# Design review: an antibody Fv against a bacterial toxin

The site on this bacterial toxin posed a problem of mixed chemistry. Its helices and adjoining loops placed acidic and basic side chains right beside aromatic and aliphatic ones, so an antibody had to cover nonpolar surface without burying charges that lacked a partner.

Target sequence: MNTLPDTHVREASGCPSPVTIWQTLLTRLLDQHYGLTLNDTPFADERVIEQHIEAGISLCDAVNFLVEKYALVRTDQPGFSACTRSPLINSIDILRARRVTGLMTRDNYRTVNNITLGKHPEAK

Starting Fv: VH: QVQLVQSGAEVKKPGASVKVSCKAFGYTFTRSSMHWVRQAPGQGLEWVGWIFLYRGKTRYAQKFQGRVTMTRDTSISTAYMELSRLRSDDTAVYYCARLGLNLKGPAEDYWGQGTMVTVSS VL: DIQMTQSPSSVSASVGDRVTIACQASQSIVDELNWYQQRPGKAPQLLIYKATNLQSGVPSRFSGSGSGTDFTLTINSLQPEDFATYYCQQELIVPLTFGGGTKLEIK

Here is the predicted structure of the unmutated complex.
């Protein structure tokens, strides 16, 4: 029995752009935790996403800024986290969103990790 | 009706600290952020920071980072702003404000009466 | 930081006049722009949120317009109580920043 043939033949034609990574993860995080879409937030505008990336703002901080600004309430079931009553998201929520959206592969793991932590590819 | 009542005026010497309190009266203390905004005499408004009252997470303007601490005591519905190593250019009226923007509804707009902090030799 | 530039810094006008106040952001803030009114000796009060939305209790003679980097507050038919200082403020990115203010004075 061969090891499972690689059914994901395309390791994706490369790593998505930083903006696309943010769009994908924000879409998942906003929907899962708050019942919102990108269009409900300033992140519908790609230039806003670029500004956050250029500013070195982590994805977690960007979402929690919205939570703090708009007093968002979580709509999802409590996770395994000790913070089940917290409206804020944490690094575990980011990792789970990355897993669900295919952003934890061998080919993209480090790039996506750096972009979500606010490490600017060129500036540092 | 929501009301924010701040502690009284303070006169401090350079190098001292000041702690301004802001007590909230009304329905819901813990589900919003409390902003702190200052205004030097004859000058414009300057954002100092905010505290997310639920968990006490704070965000400060860079120029105050390391000198300001915002806290709250949810049992008495009170927020605090402490500013250390005071300088004469910290002389200002300090406001607390509850500014809750709703994505789909009207914004909250509640301000304290202001606390004058005077820093003089 | 996003810098907010208001113009003019002051304006003289009469009761009944129409006044416009401009606010420019150093980079796009989409519609994350608020307008505040501050009467002498009082705390600021919100007039307009998200560039165009009138806060509850604010008279309809006030209106906001703009998006991106250029915003305008318009006051139609000035009333005596409108003589105050007006501030724009962006809420897209911390630190939150205010414009320098526009003082509206009686001519």
């Amino acid at each position: 029995m061969n090891t499972l043939p690689d059914t994901h033949v395309r390791e994706a034609s490369g790593c998505p752009s930083p903006v696309t990574i943010w769009q994908t993860l924000l879409t998942r995080l906003l929907d899962q935790h708050y019942g919102l879409t990108l269009n409900d937030t300033p992140f519908a505008d790609e230039r806003v996403i670029e500004q956050h990336i250029e500013a070195g703002i982590s994805l977690c901080d960007a979402v929690n800024f919205l939570v703090e600004k708009y007093a968002l309430v979580r709509t999802d079931q409590p996770g395994f986290s000790a913070c089940t009553r917290s409206p804020l998201i944490n690094s575990i929520d980011i990792l789970r969103a990355r897993r669900v959206t295919g952003l934890m592969t061998r080919d993209n793991y480090r790039t996506v990790n750096n972009i979500t932590l606010g490490k600017h590819p060129e500036a540092k | 009706q929501v009301q924010l009542v701040q502690s009284g005026a303070e006169v401090k010497k350079p190098g001292a600290s000041v702690k301004v309190s802001c007590k909230a009266f009304g329905y819901t203390f813990t589900r919003s952020s409390m902003h702190w905004v200052r205004q030097a005499p004859g000058q414009g408004l300057e954002w100092v920071g905010w505290i997310f009252l639920y968990r006490g997470k704070t965000r400060y303007a860079q120029k105050f980072q390391g000198r300001v601490t915002m806290t709250r005591d949810t049992s008495i519905s009170t927020a605090y702003m402490e500013l250390s190593r005071l300088r004469s250019d910290d002389t200002a009226v300090y406001y607390c404000a509850r500014l809750g923007l709703n994505l789909k509804g009207p914004a909250e707009d509640y301000w304290g009466q202001g606390t004058m902090v005077t820093v003089s030799s | 930081d996003i810098q907010m530039t208001q113009s003019p810094s002051s304006v003289s006008a009469s009761v009944g006049d129409r006044v416009t106040i401009a606010c420019q952001a150093s980079q796009s803030i989409v519609d994350e722009l608020n307008w505040y009114q501050q009467r002498p000796g009082k705390a600021p009060q919100l007039l307009i949120y998200k560039a165009t939305n009138l806060q509850s209790g604010v008279p309809s003679r006030f209106s906001g317009s703009g998006s991106g980097t250029d915003f305008t507050l318009t006051i139609n038919s000035l009333q005596p109580e409108d003589f105050a200082t007006y501030y724009c403020q962006q809420e897209l990115i911390v630190p939150l920043t205010f414009g320098g203010g526009t003082k509206l004075e009686i001519k």

All structures and binding outcomes here were computed by a model, and none was measured. Residues are numbered sequentially along each chain, without an antibody numbering scheme.

In the starting model, heavy-chain Trp50, Lys57 and Arg59 gathered around target Glu68, while light-chain Glu32 and Glu91 met target Lys69. Leucines in the third heavy-chain loop lay against target Tyr70, and the third light-chain loop covered target Pro42, Val48, His52 and Phe65. Each round was compared with the parent sequence, meaning the best design up to that point.

## 1. Heavy-chain p.Arg31Thr/light-chain p.Val30Tyr

Relative to the parent sequence, heavy-chain p.Arg31Thr/light-chain p.Val30Tyr weakened the predicted association with the target. Heavy-chain Arg31 had only grazed target Ala71 and Val73, while light-chain Val30 had rested against target Asp45. The variant could not be placed reliably, so its contacts were unknown. Tyrosine may have been too bulky, but this round did not separate the two edits, and neither was kept.

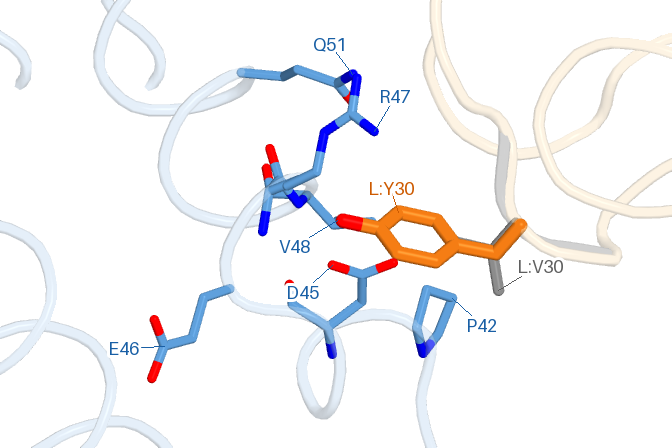
Light-chain p.Val30Tyr is overlaid on the earlier pose, with the old side chain gray, the new one orange and target residues, including Asp45 and Val48, blue. Only one of the repeated predictions is pictured each time, with dashes for its possible hydrogen bonds; the text counts only contacts that most of the models share.

## 2. Light-chain p.Lys50Met

Given light-chain p.Lys50Met, the model expected diminished binding. The lysine, in the second light-chain loop, had lain against target Tyr70. Methionine offers a similar length without the charge, so the terminal amine may have mattered, although the variant gave no dependable structure in which to check this. Lysine was retained.

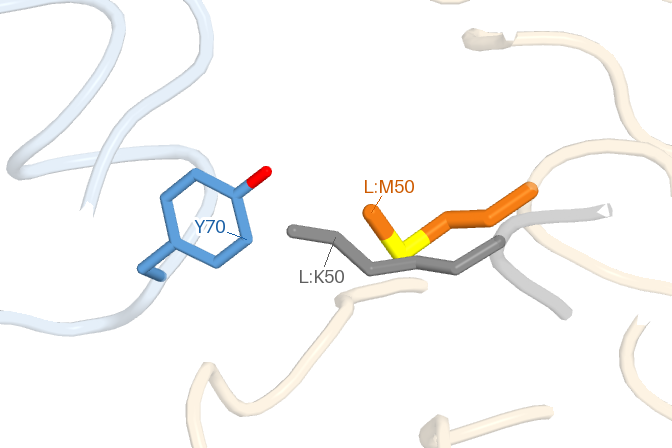
Light-chain p.Lys50Met is shown beside target Tyr70.

## 3. Heavy-chain p.Gly100Val

With heavy-chain p.Gly100Val, the complex was predicted to be far more stable. The glycine, in the third heavy-chain loop, had brushed target Lys69, and valine made only marginal contact with target Lys69 and Ala71. So little new contact did not explain so large a gain. One possibility was that the branched residue restricted a flexible loop to a shape suited to binding. The edit entered the parent sequence.

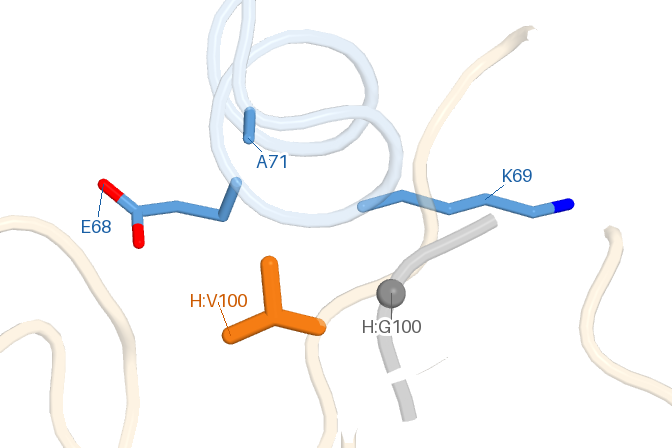
Heavy-chain p.Gly100Val is shown with target Glu68, Lys69 and Ala71.

## 4. Heavy-chain p.Lys57Thr

Heavy-chain p.Lys57Thr weakened the modelled association relative to the new parent sequence. In that parent, the lysine formed a salt bridge with target Asp61, having paired with Glu68 at the start. Threonine made no lasting target contact, and heavy-chain Tyr54 also lost its packing against target Pro87. A short, neutral side chain probably could not replace the reach and charge of lysine, and the edit was dropped.

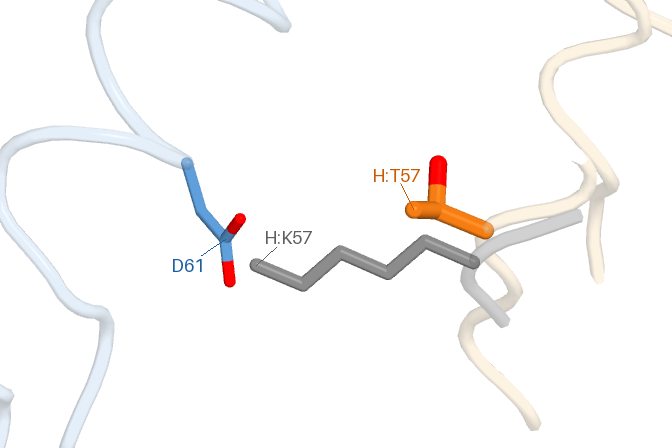
Heavy-chain p.Lys57Thr is shown with target Asp61.

## 5. Heavy-chain p.Arg31Ile

For heavy-chain p.Arg31Ile, the expected binding was diminished. In the current parent sequence, this arginine in the first heavy-chain loop formed a hydrogen bond to the backbone of target Arg85. Isoleucine has no side-chain donor and found no steady contact in exchange, which plausibly accounted for the decline. Arginine stayed.

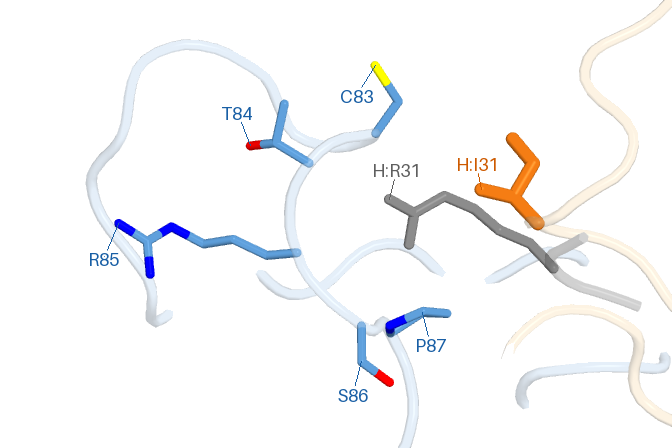
Heavy-chain p.Arg31Ile is shown with the target segment from Cys83 to Pro87.

## 6. Heavy-chain p.Arg31Thr

Once the binder acquired heavy-chain p.Arg31Thr alone, the computed complex was less stable. The hydrogen bond to target Arg85 disappeared again, as did the contact between heavy-chain Tyr54 and target Pro87. Heavy-chain Val100 gained packing against target Ala71 and light-chain Lys50 a hydrogen bond to target Tyr70, but these evidently did not compensate. Since both a polar and a nonpolar replacement fell short, arginine's length and charged tip appeared to matter. The edit was discarded.

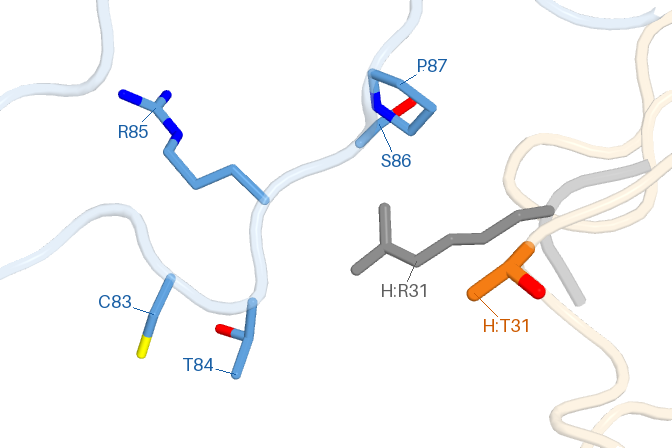
Heavy-chain p.Arg31Thr is shown with target Cys83, Thr84, Arg85, Ser86 and Pro87.

## 7. Light-chain p.Leu92Thr

Compared with the parent sequence, light-chain p.Leu92Thr did not appreciably alter the predicted association. Leucine had touched target Pro42 and Val48, whereas the smaller threonine reached only Val48. The lost proline contact therefore seemed to contribute little from this position. With no advantage in changing, leucine was kept.

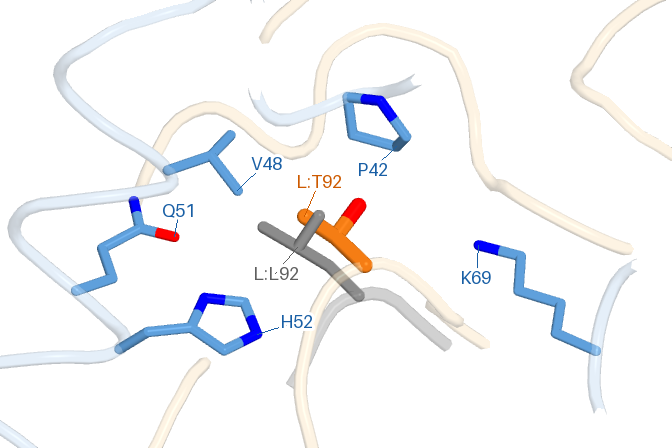
Light-chain p.Leu92Thr is shown among target Pro42, Val48, Gln51, His52 and Lys69.

## 8. Heavy-chain p.Leu101Lys/light-chain p.Val94Pro

Given heavy-chain p.Leu101Lys/light-chain p.Val94Pro, the model expected greatly improved binding. Heavy-chain Leu101 had leaned on target Tyr70, whereas the lysine made a hydrogen bond from its own backbone to that of target Lys69. Light-chain Pro94 covered target Phe65, as valine had. Elsewhere, heavy-chain Leu103 gained a backbone-to-backbone hydrogen bond with target Tyr70 and light-chain Glu32 settled against that same residue, while heavy-chain Tyr54 left target Pro87.

The new backbone bonds suggested that the third heavy-chain loop had seated more closely, and proline may have stiffened the third light-chain loop. Neither edit was tested alone, so the gain belonged to the pair, and both were carried forward.

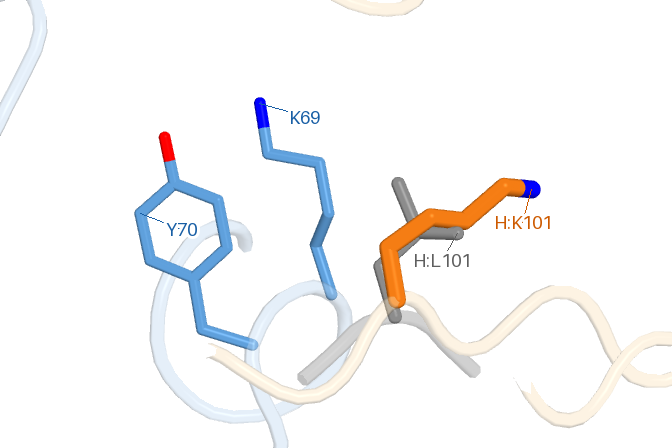
Heavy-chain p.Leu101Lys is shown with target Lys69 and Tyr70.

## 9. Heavy-chain p.Leu103Gly/light-chain p.Pro94Asn

With heavy-chain p.Leu103Gly/light-chain p.Pro94Asn, the complex was predicted to be far less stable. Heavy-chain Leu103 had nestled against target Leu36, Tyr70 and Leu72 and bonded to the Tyr70 backbone, and glycine preserved none of this. Light-chain Asn94 merely skimmed target Ile57 and Phe65. Packing against target Tyr70 also passed from light-chain Glu32 to light-chain Lys50. Both edits withdrew nonpolar contact, a likely cause of the decline, though their shares could not be separated. Neither was adopted.

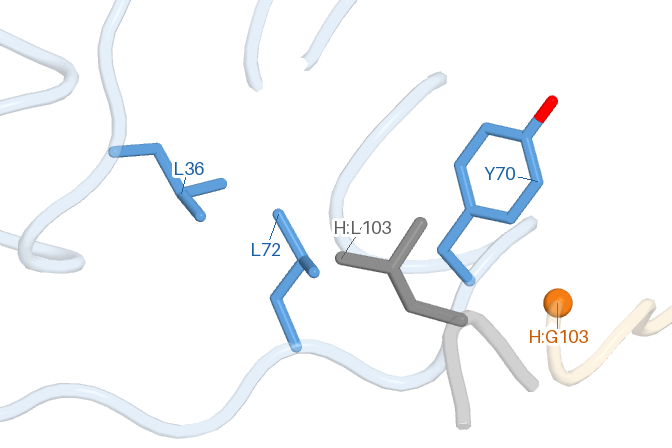
Heavy-chain p.Leu103Gly is shown with target Leu36, Tyr70 and Leu72.

## 10. Heavy-chain p.Phe52Tyr

Heavy-chain p.Phe52Tyr left the modelled association about level with that of the parent sequence. Phenylalanine had lain against target Asn64 and Glu68, and tyrosine lay against target Glu68 and Leu88. Heavy-chain Arg59 gained a salt bridge with target Asp61, while light-chain Glu32 lost its packing against target Tyr70. These exchanges apparently balanced, and the added hydroxyl made no hydrogen bond to the target. The edit was not retained.

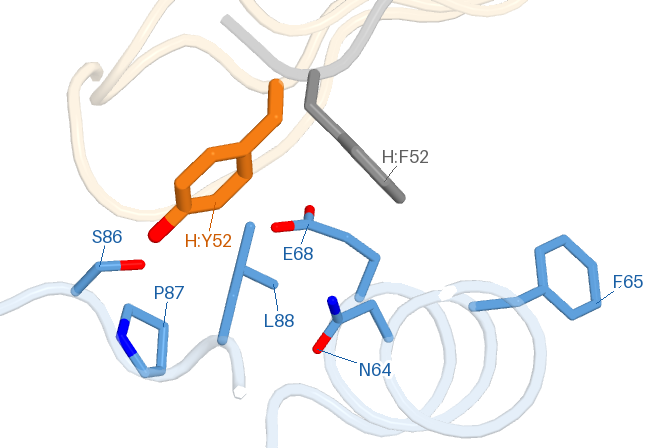
Heavy-chain p.Phe52Tyr is shown with target residues including Asn64, Glu68 and Leu88.

## 11. Heavy-chain p.Phe52Ser

For heavy-chain p.Phe52Ser, the model expected improved binding. Serine gave up the ring's packing against target Asn64 and Glu68 and formed a hydrogen bond to Glu68. In the same loop, heavy-chain Arg55 gained packing against target Leu88 and heavy-chain Lys57 against target Asp61, although light-chain Leu96 lost target Phe65. A small hydroxyl side chain probably suited the carboxylate better than either aromatic ring, and may have let its neighbours approach the target. The edit joined the parent sequence.

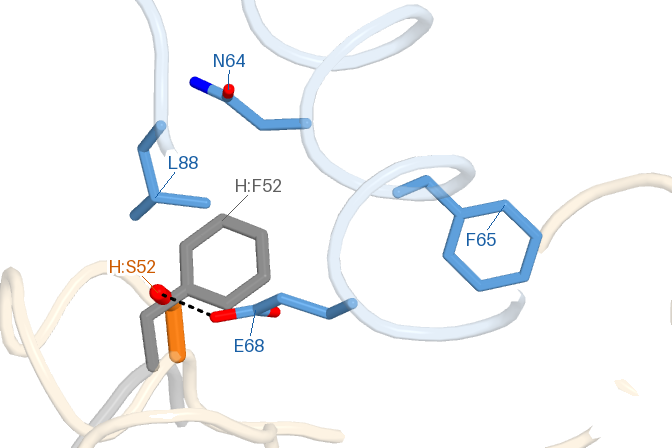
Heavy-chain p.Phe52Ser is shown with target Asn64, Phe65, Glu68 and Leu88.

## 12. Heavy-chain p.His35Phe

When the binder acquired heavy-chain p.His35Phe, the computed complex became much less stable. Neither residue touched the target consistently, so direct contacts did not explain the result. Heavy-chain Leu103 lost its backbone bond with target Tyr70, and light-chain Ile93 lost target Ile57, while heavy-chain Trp50, Tyr54 and Lys101 gained packing against target Phe65, Pro87 and Lys69, respectively. Such scattered shifts suggested that histidine supported the arrangement of the loops in a way the larger, nonpolar ring could not. Histidine was kept.

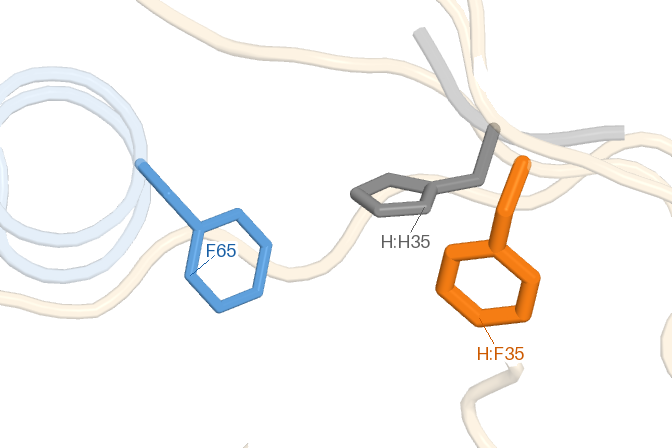
Heavy-chain p.His35Phe is shown with target Phe65.

## 13. Heavy-chain p.Asn102Gly/light-chain p.Glu91Asp

Relative to the parent sequence, heavy-chain p.Asn102Gly/light-chain p.Glu91Asp made no clear difference to the predicted association. Heavy-chain Asn102 had lightly touched target Lys69, Tyr70 and Ala71, and glycine grazed only Tyr70. Light-chain Asp91 kept glutamate's backbone hydrogen bond and packing with target Lys69 and added a salt bridge to it. Heavy-chain Trp50 gained contact with target Phe65, but heavy-chain Leu103 lost its backbone bond with target Tyr70. Gains and losses may have cancelled, or each may have been small. The pair was set aside.

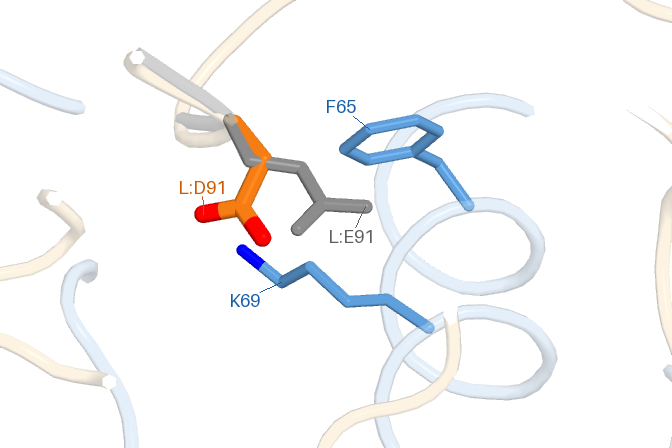
Light-chain p.Glu91Asp, from the paired edits, is shown with target Phe65 and Lys69.

## 14. Light-chain p.Glu91Asp

Given light-chain p.Glu91Asp alone, expected binding was essentially unaltered. Aspartate again added a salt bridge with target Lys69 while keeping the earlier contacts to that residue. Light-chain Leu96 regained target Phe65, and heavy-chain Lys57 lost its packing against target Asp61. The extra ion pair brought no net benefit, perhaps because pairing charges requires them to shed water. This also suggested that the glycine edit in round 13 had been roughly neutral. Glutamate remained.

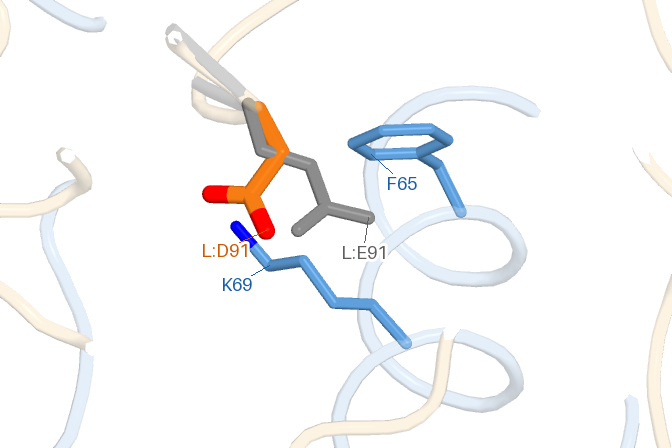
Light-chain p.Glu91Asp is shown with target Phe65 and Lys69.

## What the predictions favored

The best design overall was that of round 11, which combined heavy-chain p.Phe52Ser/p.Gly100Val/p.Leu101Lys with light-chain p.Val94Pro. Its predicted binding was far better than that of the starting Fv, and its interface was modelled with confidence.

Final Fv: VH: QVQLVQSGAEVKKPGASVKVSCKAFGYTFTRSSMHWVRQAPGQGLEWVGWISLYRGKTRYAQKFQGRVTMTRDTSISTAYMELSRLRSDDTAVYYCARLVKNLKGPAEDYWGQGTMVTVSS VL: DIQMTQSPSSVSASVGDRVTIACQASQSIVDELNWYQQRPGKAPQLLIYKATNLQSGVPSRFSGSGSGTDFTLTINSLQPEDFATYYCQQELIPPLTFGGGTKLEIK

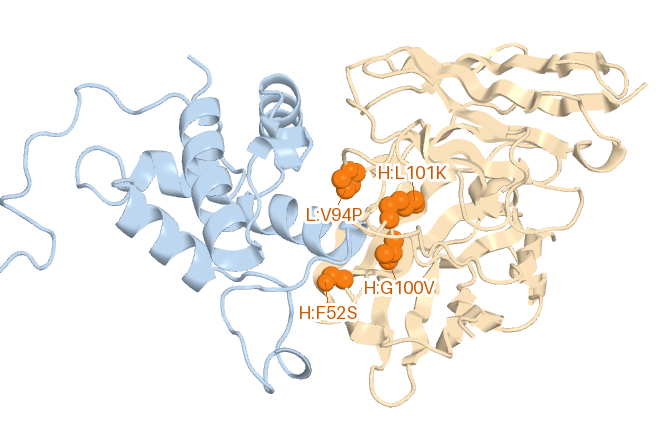
The whole final complex is shown with the target pale blue, the binder pale orange and the side chains that differ from the start as orange spheres.

The predictions favored a third heavy-chain loop held against the backbone of target Lys69 and Tyr70, with valine rather than glycine at position 100 and Leu103 covering target Leu36, Tyr70 and Leu72. Heavy-chain Lys101 and light-chain Pro94 were favored as a pair, with the proline against target Phe65. Light-chain Leu92 and Ile93 extended the nonpolar contact to target Val48 and Ile57, although threonine was tolerated at position 92.

The target's charges were best met by complementary partners: a small hydrogen-bonding residue at heavy-chain 52 for Glu68, and a long cation at heavy-chain 57 for Asp61. Light-chain Glu32 and Glu91 engaged target Lys69, and either acid served at position 91. The predictions also favored keeping heavy-chain Arg31 and His35 and light-chain Lys50, although none was among the main final contacts. They disfavored neutral replacements for the basic residues tested and, most strongly, phenylalanine at heavy-chain 35 or the joint loss of nonpolar side chains at heavy-chain 103 and light-chain 94.